# A nanobody against an Acidobacteriota fibronectin type-III domain

A tyrosine, with an arginine nearby, marks the patch of strands and loops where this nanobody is modelled to sit. The target is a fibronectin type-III domain-containing protein from Acidobacteriota, possibly just one domain of it. Nothing here is measured in a lab: structures and outcomes alike are computed.

Target sequence: MDELTPKQCEAIAQNHAIELRFTKPAGLTLEVWRREGDTTGWELIAATTRQRYVDRPTKPGQYYEYRTRAKKGEAVSDFSPSTVVYGK

Starting nanobody: DVQLQESGGGLVQAGGSLRLSCAASGSVSNFFIMGWWRQAPGKEREFVARISRGGRTLLADSVKGRFTISIDSAENTLALQMNRLKPEDTAVYYCFASSDRQYWGQGTQVTVSS

The two are predicted to dock like this:
Amino acid sequence: MDELTPKQCEAIAQNHAIELRFTKPAGLTLEVWRREGDTTGWELIAATTRQRYVDRPTKPGQYYEYRTRAKKGEAVSDFSPSTVVYGK
Amino acid sequence: DVQLQESGGGLVQAGGSLRLSCAASGSVSNFFIMGWWRQAPGKEREFVARISRGGRTLLADSVKGRFTISIDSAENTLALQMNRLKPEDTAVYYCFASSDRQYWGQGTQVTVSS
């Protein structure tokens, strides 16, 4: 599973949204995890085979942090490096 | 395809209560996050409340202490209990859910009269 550890995702702030873009093998499932400025905990927000995910809506000026990990059946990889982005 | 349908909106006097429900075409357990947003005329869509699969909730400051979010697994619904309603709570309330992507309902109108 460690060889499937995802690269750091790109995060692009848009009007009240954050678009995440992934570089991963086709068909691989990524769990998407997020934390917000006023919360201290990471939260699983999606699990997708797509090359992108739009977190909408998001609050302008709010701190967001994202990380991903690959999932294959019950097995999971290590987490990617996280990406910090402020809502727009 | 996932479909979300809100119900329970209507007209209520200030100080009153309403309970919104959101039915999902699939199991609610398939979502990682479900929640509610609202949009008043002429304003941007505003976060109201969300609940995670593990039961953790987050409410907007403007509704803390008045609104409660819950999932009823037996009825396969997301609920929003709204107490001590104010005219500024008047809005279309949208259900949302997150799994492979975010899904939105069509909305239900809540009108709070003074």

Numbering runs sequentially along each chain, without an antibody scheme. The binder's CDR3 lies against that tyrosine, target Y53, and its CDR1 covers the strand from target L44 to A47. Both chains have an R50: the binder's faces target E36 and E43, while the target's lies beside CDR3. Each round edits the parent sequence, meaning the best design so far.

## Round 1: S99->G

If S99->G is made, binding is predicted to be much poorer. Binder S99, in CDR3, pairs backbone to backbone with target A47, and the variant cannot be placed with confidence. Glycine can make the same hydrogen bond, so its extra flexibility may be the problem.

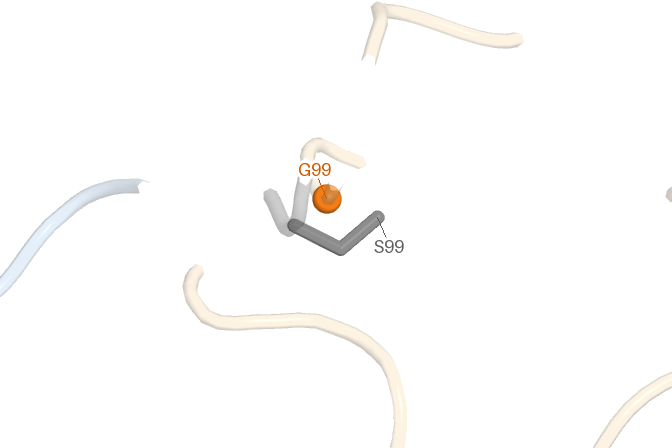
S99->G, with no target residue close enough to draw; close-ups show the old side chain gray, the new one orange and target residues blue. Here and below, any dashes link polar atoms that lie close in one sampled model; some don't hold up in repeat predictions, and the text doesn't count them.

## Round 2: R101->G

Taken alone, R101->G is predicted to bind less tightly than the parent sequence. Binder R101, in CDR3, sits close to target R50, positive against positive. Glycine removes that repulsion but leaves no side chain to make contact, and the pose becomes uncertain.

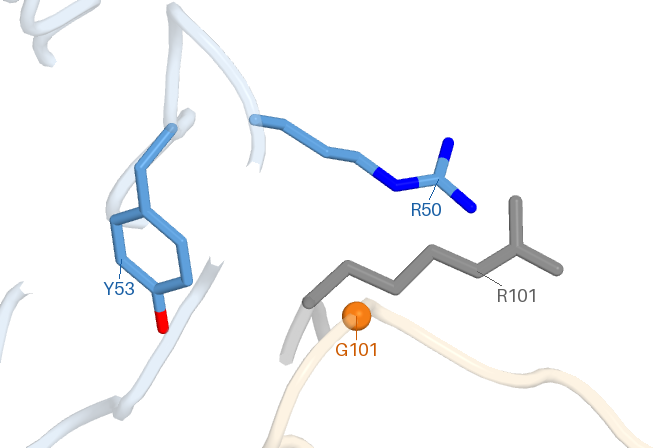
R101->G beside target R50 and Y53.

## Round 3: S99->V

Next to the parent sequence, S99->V is predicted to bind about equally well. The backbone bond to target A47 survives, and binder D100 now rests against target T48. The serine hydroxyl appears dispensable, but the parent sequence stays unchanged.

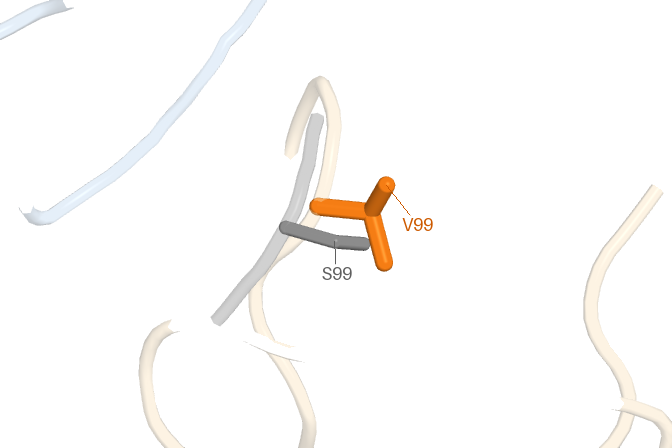
S99->V, with no target residue near enough to show.

## Round 4: Q102->E

In terms of predicted binding, Q102->E is a large step backward. Binder Q102, in CDR3, lies against target Y53 and R56 and hydrogen-bonds to the R56 backbone. The variant has no reliable placement. Glutamate keeps the shape but cannot donate a hydrogen bond, and probably brings negative charge too near target D55.

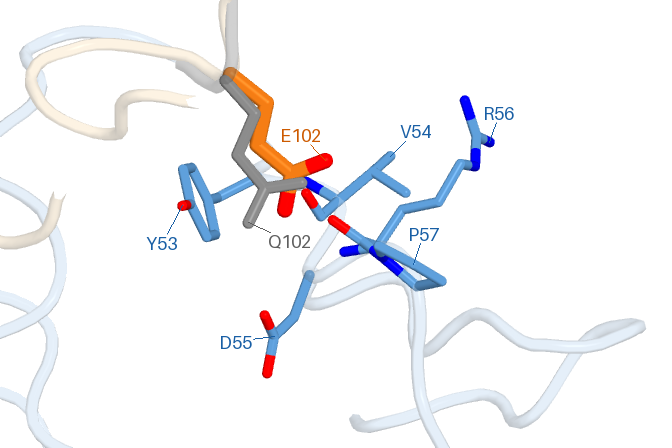
Q102->E laid onto the earlier pose, with target Y53, V54, D55, R56 and P57.

## Round 5: R101->I

As a variant of the parent sequence, R101->I is predicted to be a stronger binder. Isoleucine replaces the like-charge encounter with packing against target R50, presumably along its aliphatic stem, and binder D100 gains contact with target T48. Given the glycine result, removing the charge seems to help only when something fits in its place. The edit is carried forward.

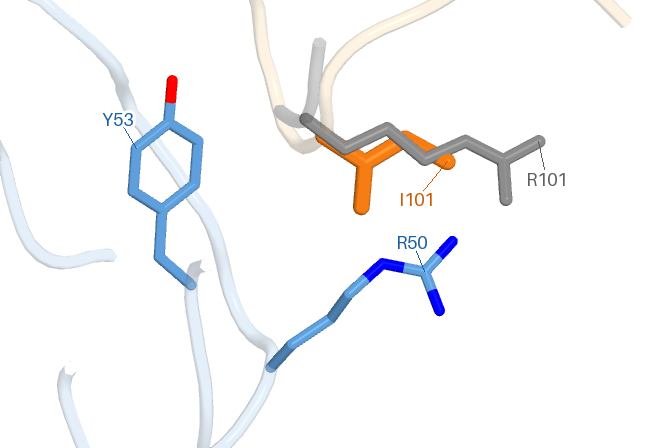
R101->I beside target R50 and Y53.

## Round 6: S99->A

The computed effect of S99->A is a decrease in binding. The backbone bond to target A47 remains. Elsewhere, binder F96 gains contact with target P57 while binder I33 loses target E43. That suggests a shift in seating, though the contacts do not explain why alanine suffers where valine was tolerated.

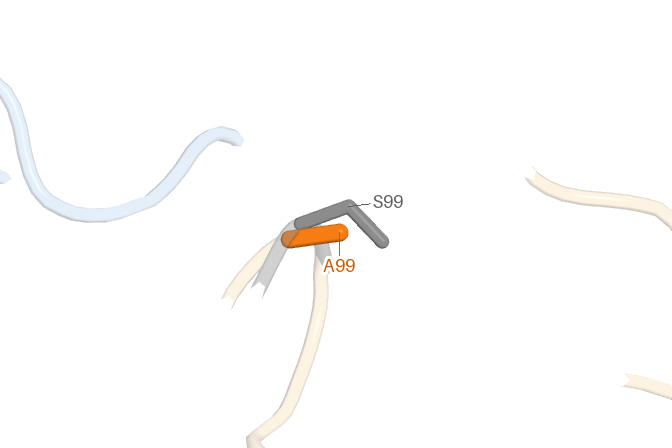
S99->A, with no target residue within drawing range.

## Round 7: F32->M

If F32->M is made, binding is expected to be much better. In CDR1, methionine covers target L44, I45, A46 and A47, just as phenylalanine does. The new contacts are elsewhere: binder R50 settles against target E43, and binder Q102 hydrogen-bonds to target Y53. A flexible chain may follow this strand better than a rigid ring, letting the whole interface settle. The parent sequence now carries F32->M/R101->I.

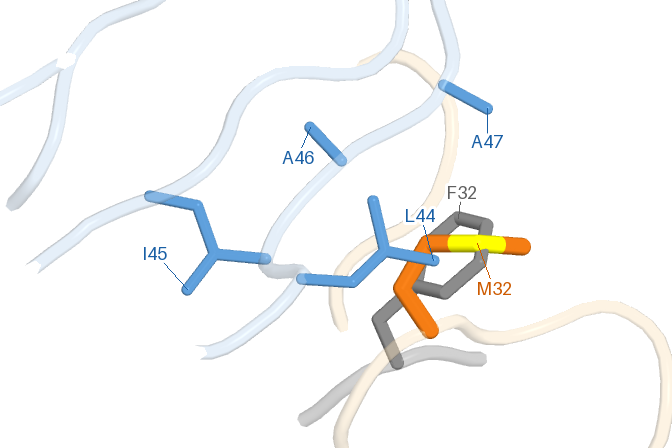
F32->M against target L44, I45, A46 and A47.

## Round 8: I101->M

Taken alone, I101->M is expected to bind far less tightly than the parent sequence. Isoleucine sits firmly against target R50, whereas methionine only grazes R50 and Y53. Hydrophobicity alone seems insufficient, and the compact, branched shape probably matters.

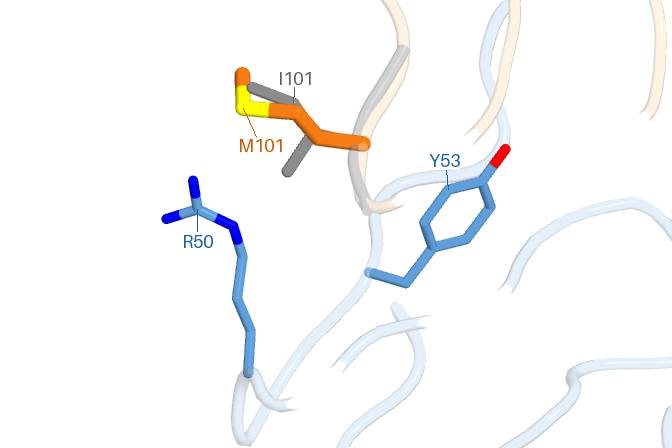
I101->M near target R50 and Y53.

## Round 9: R50->N

Next to the parent sequence, binder R50->N is predicted to bind far worse. This CDR2 arginine forms salt bridges with target E36 and E43, despite the like charge of target R34 nearby. Asparagine, short and neutral, merely brushes R34 and E43, and binder S52 also loses its hydrogen bond to E43. The salt bridges appear to outweigh any repulsion.

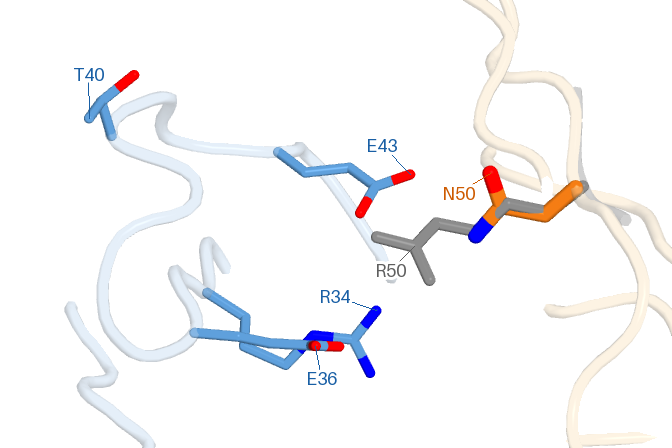
Binder R50->N with target R34, E36, T40 and E43.

## Round 10: S99->Y

In terms of predicted binding, S99->Y is a large loss. Tyrosine keeps the backbone bond to target A47 and even adds packing against it, so the contacts do not account for the drop. The ring may simply be awkward to accommodate beside the paired backbones.

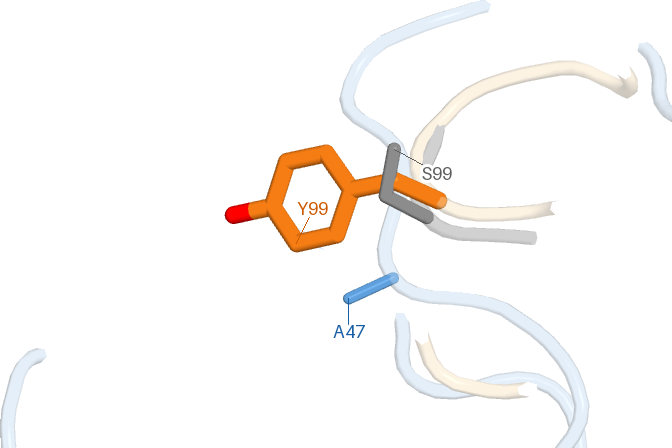
S99->Y next to target A47.

## Round 11: M32->V

As a variant of the parent sequence, M32->V is expected to be a weaker binder. Valine still touches target L44, I45 and A46 but no longer reaches A47, and binder Q102 loses its hydrogen bond to target Y53. Together with the phenylalanine result, this suggests the position needs length as well as flexibility.

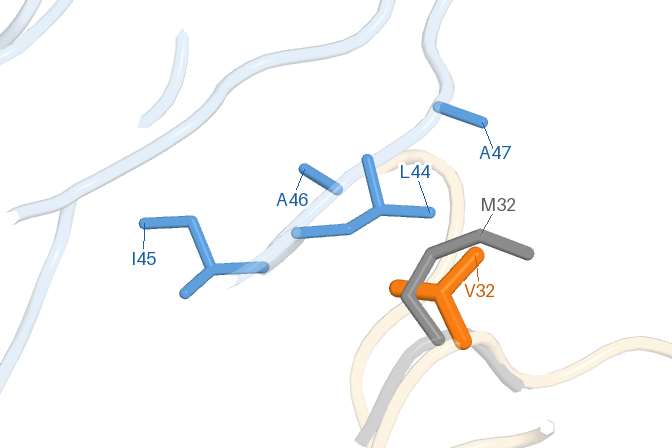
M32->V against target L44, I45, A46 and A47.

## Round 12: R50->M

The computed effect of binder R50->M is a steep decrease in binding. Methionine offers much of arginine's length but cannot form salt bridges with target E36 and E43, and the model finds no convincing arrangement. As with asparagine, the missing positive charge is the likely cause.

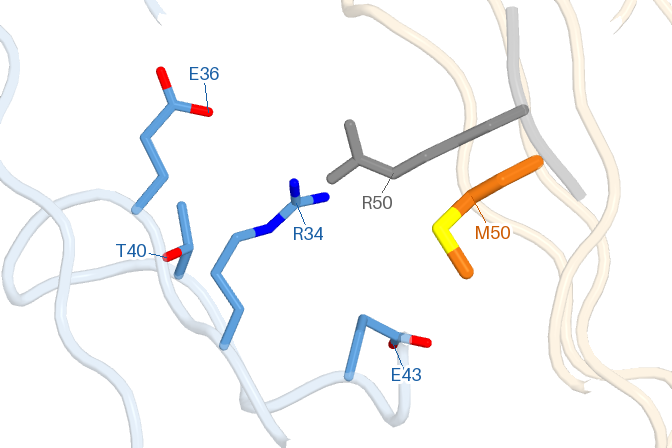
Binder R50->M with target R34, E36, T40 and E43.

## Round 13: Q102->E

If Q102->E is made in the current parent sequence, binding is again predicted to be much poorer. By now the glutamine hydrogen-bonds to target Y53 and D55 as well as the R56 backbone. With glutamate the docking is once more uncertain, consistent with an acid facing D55 where a donor is needed.

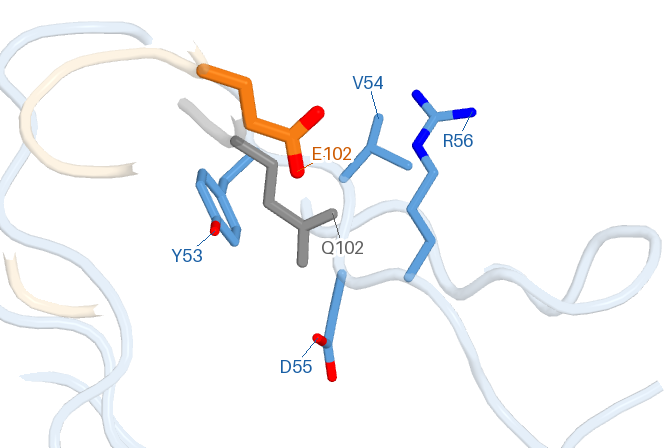
Q102->E with target Y53, V54, D55 and R56.

## Round 14: D100->L

Taken alone, D100->L is predicted to bind far less tightly than the parent sequence. Binder D100, in CDR3, touches target T48, makes a backbone hydrogen bond with it and forms a salt bridge with target R50. The leucine variant has no dependable pose. Since leucine is broadly similar in shape, the lost charge is the natural suspect.

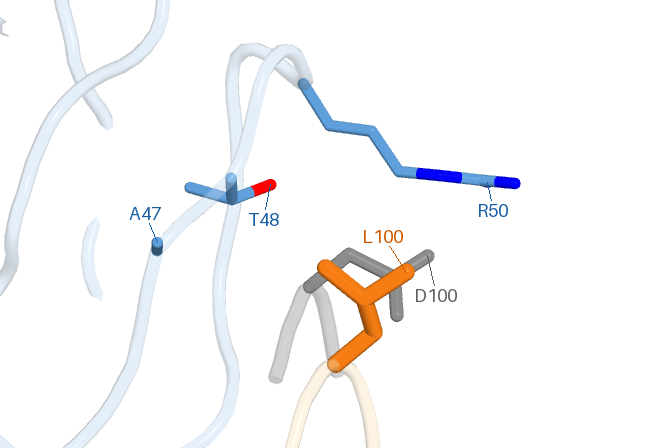
D100->L near target A47, T48 and R50.

## Round 15: S98->W

Next to the parent sequence, S98->W is predicted to bind far worse. Binder S98, in CDR3, hydrogen-bonds to both the backbone of target I45 and target Y53. Tryptophan lacks the hydroxyl and is probably too bulky for that space, and the variant's position on the target is left in doubt.

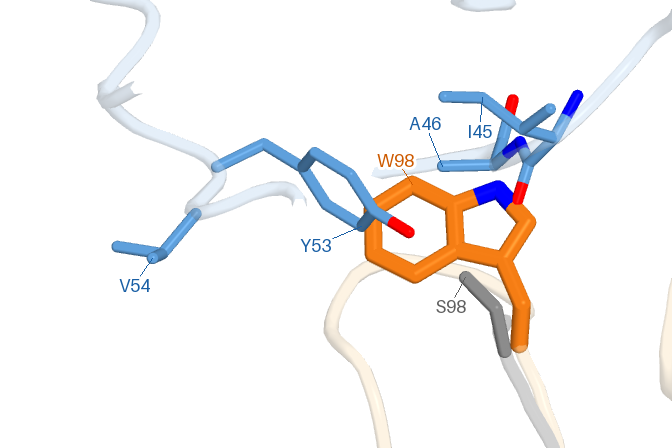
S98->W laid onto the earlier pose, with target I45, A46, Y53 and V54.

## Round 16: S52->T

In terms of predicted binding, S52->T is a major setback. Binder S52, in CDR2, hydrogen-bonds to target E43, while threonine only leans against it. Binder R50 loses its salt bridge to target E36 and its packing against E43, and binder Q102 loses its bond to target Y53. The added methyl seems to disturb a closely fitted polar network.

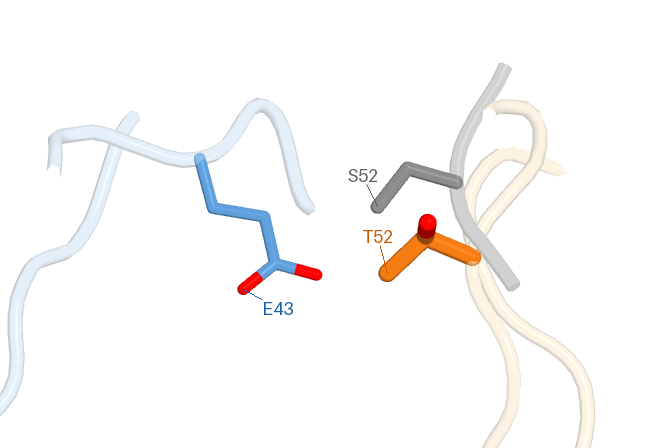
S52->T beside target E43.

## The final design: F32->M/R101->I

The best design overall carries F32->M/R101->I. It is predicted to bind far better than the starting nanobody, and its interface is modelled with confidence.

Final nanobody: DVQLQESGGGLVQAGGSLRLSCAASGSVSNFMIMGWWRQAPGKEREFVARISRGGRTLLADSVKGRFTISIDSAENTLALQMNRLKPEDTAVYYCFASSDIQYWGQGTQVTVSS

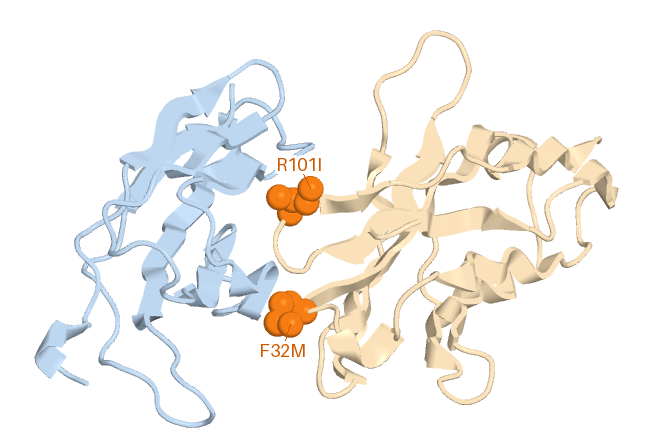
The whole final complex, with the target pale blue, the binder pale orange and the changed side chains as orange spheres.

## What this target wants

Along the target strand from L44 to A47, the predictions favor a long, flexible, nonpolar side chain at binder position 32, with methionine ahead of phenylalanine or valine. At target E36 and E43 they favor binder R50 for its charge, supported by the small hydroxyl of binder S52. Target R50 is best met by an acid at binder position 100 and a compact, branched isoleucine at 101.

Around target Y53, the predictions favor small, polar S98 and the neutral amide of Q102 on the binder. Position 99 pairs with target A47 through its backbone, and serine or valine serves. Binder I33 and the framework residues W37, E44 and W104 also touch the target, but remain untested.

The changes to avoid are glycine at binder position 99 or 101, alanine at 99, aromatic bulk at 98 or 99, methionine or arginine at 101, an acid at 102, threonine at 52, and loss of the charge at 50 or 100.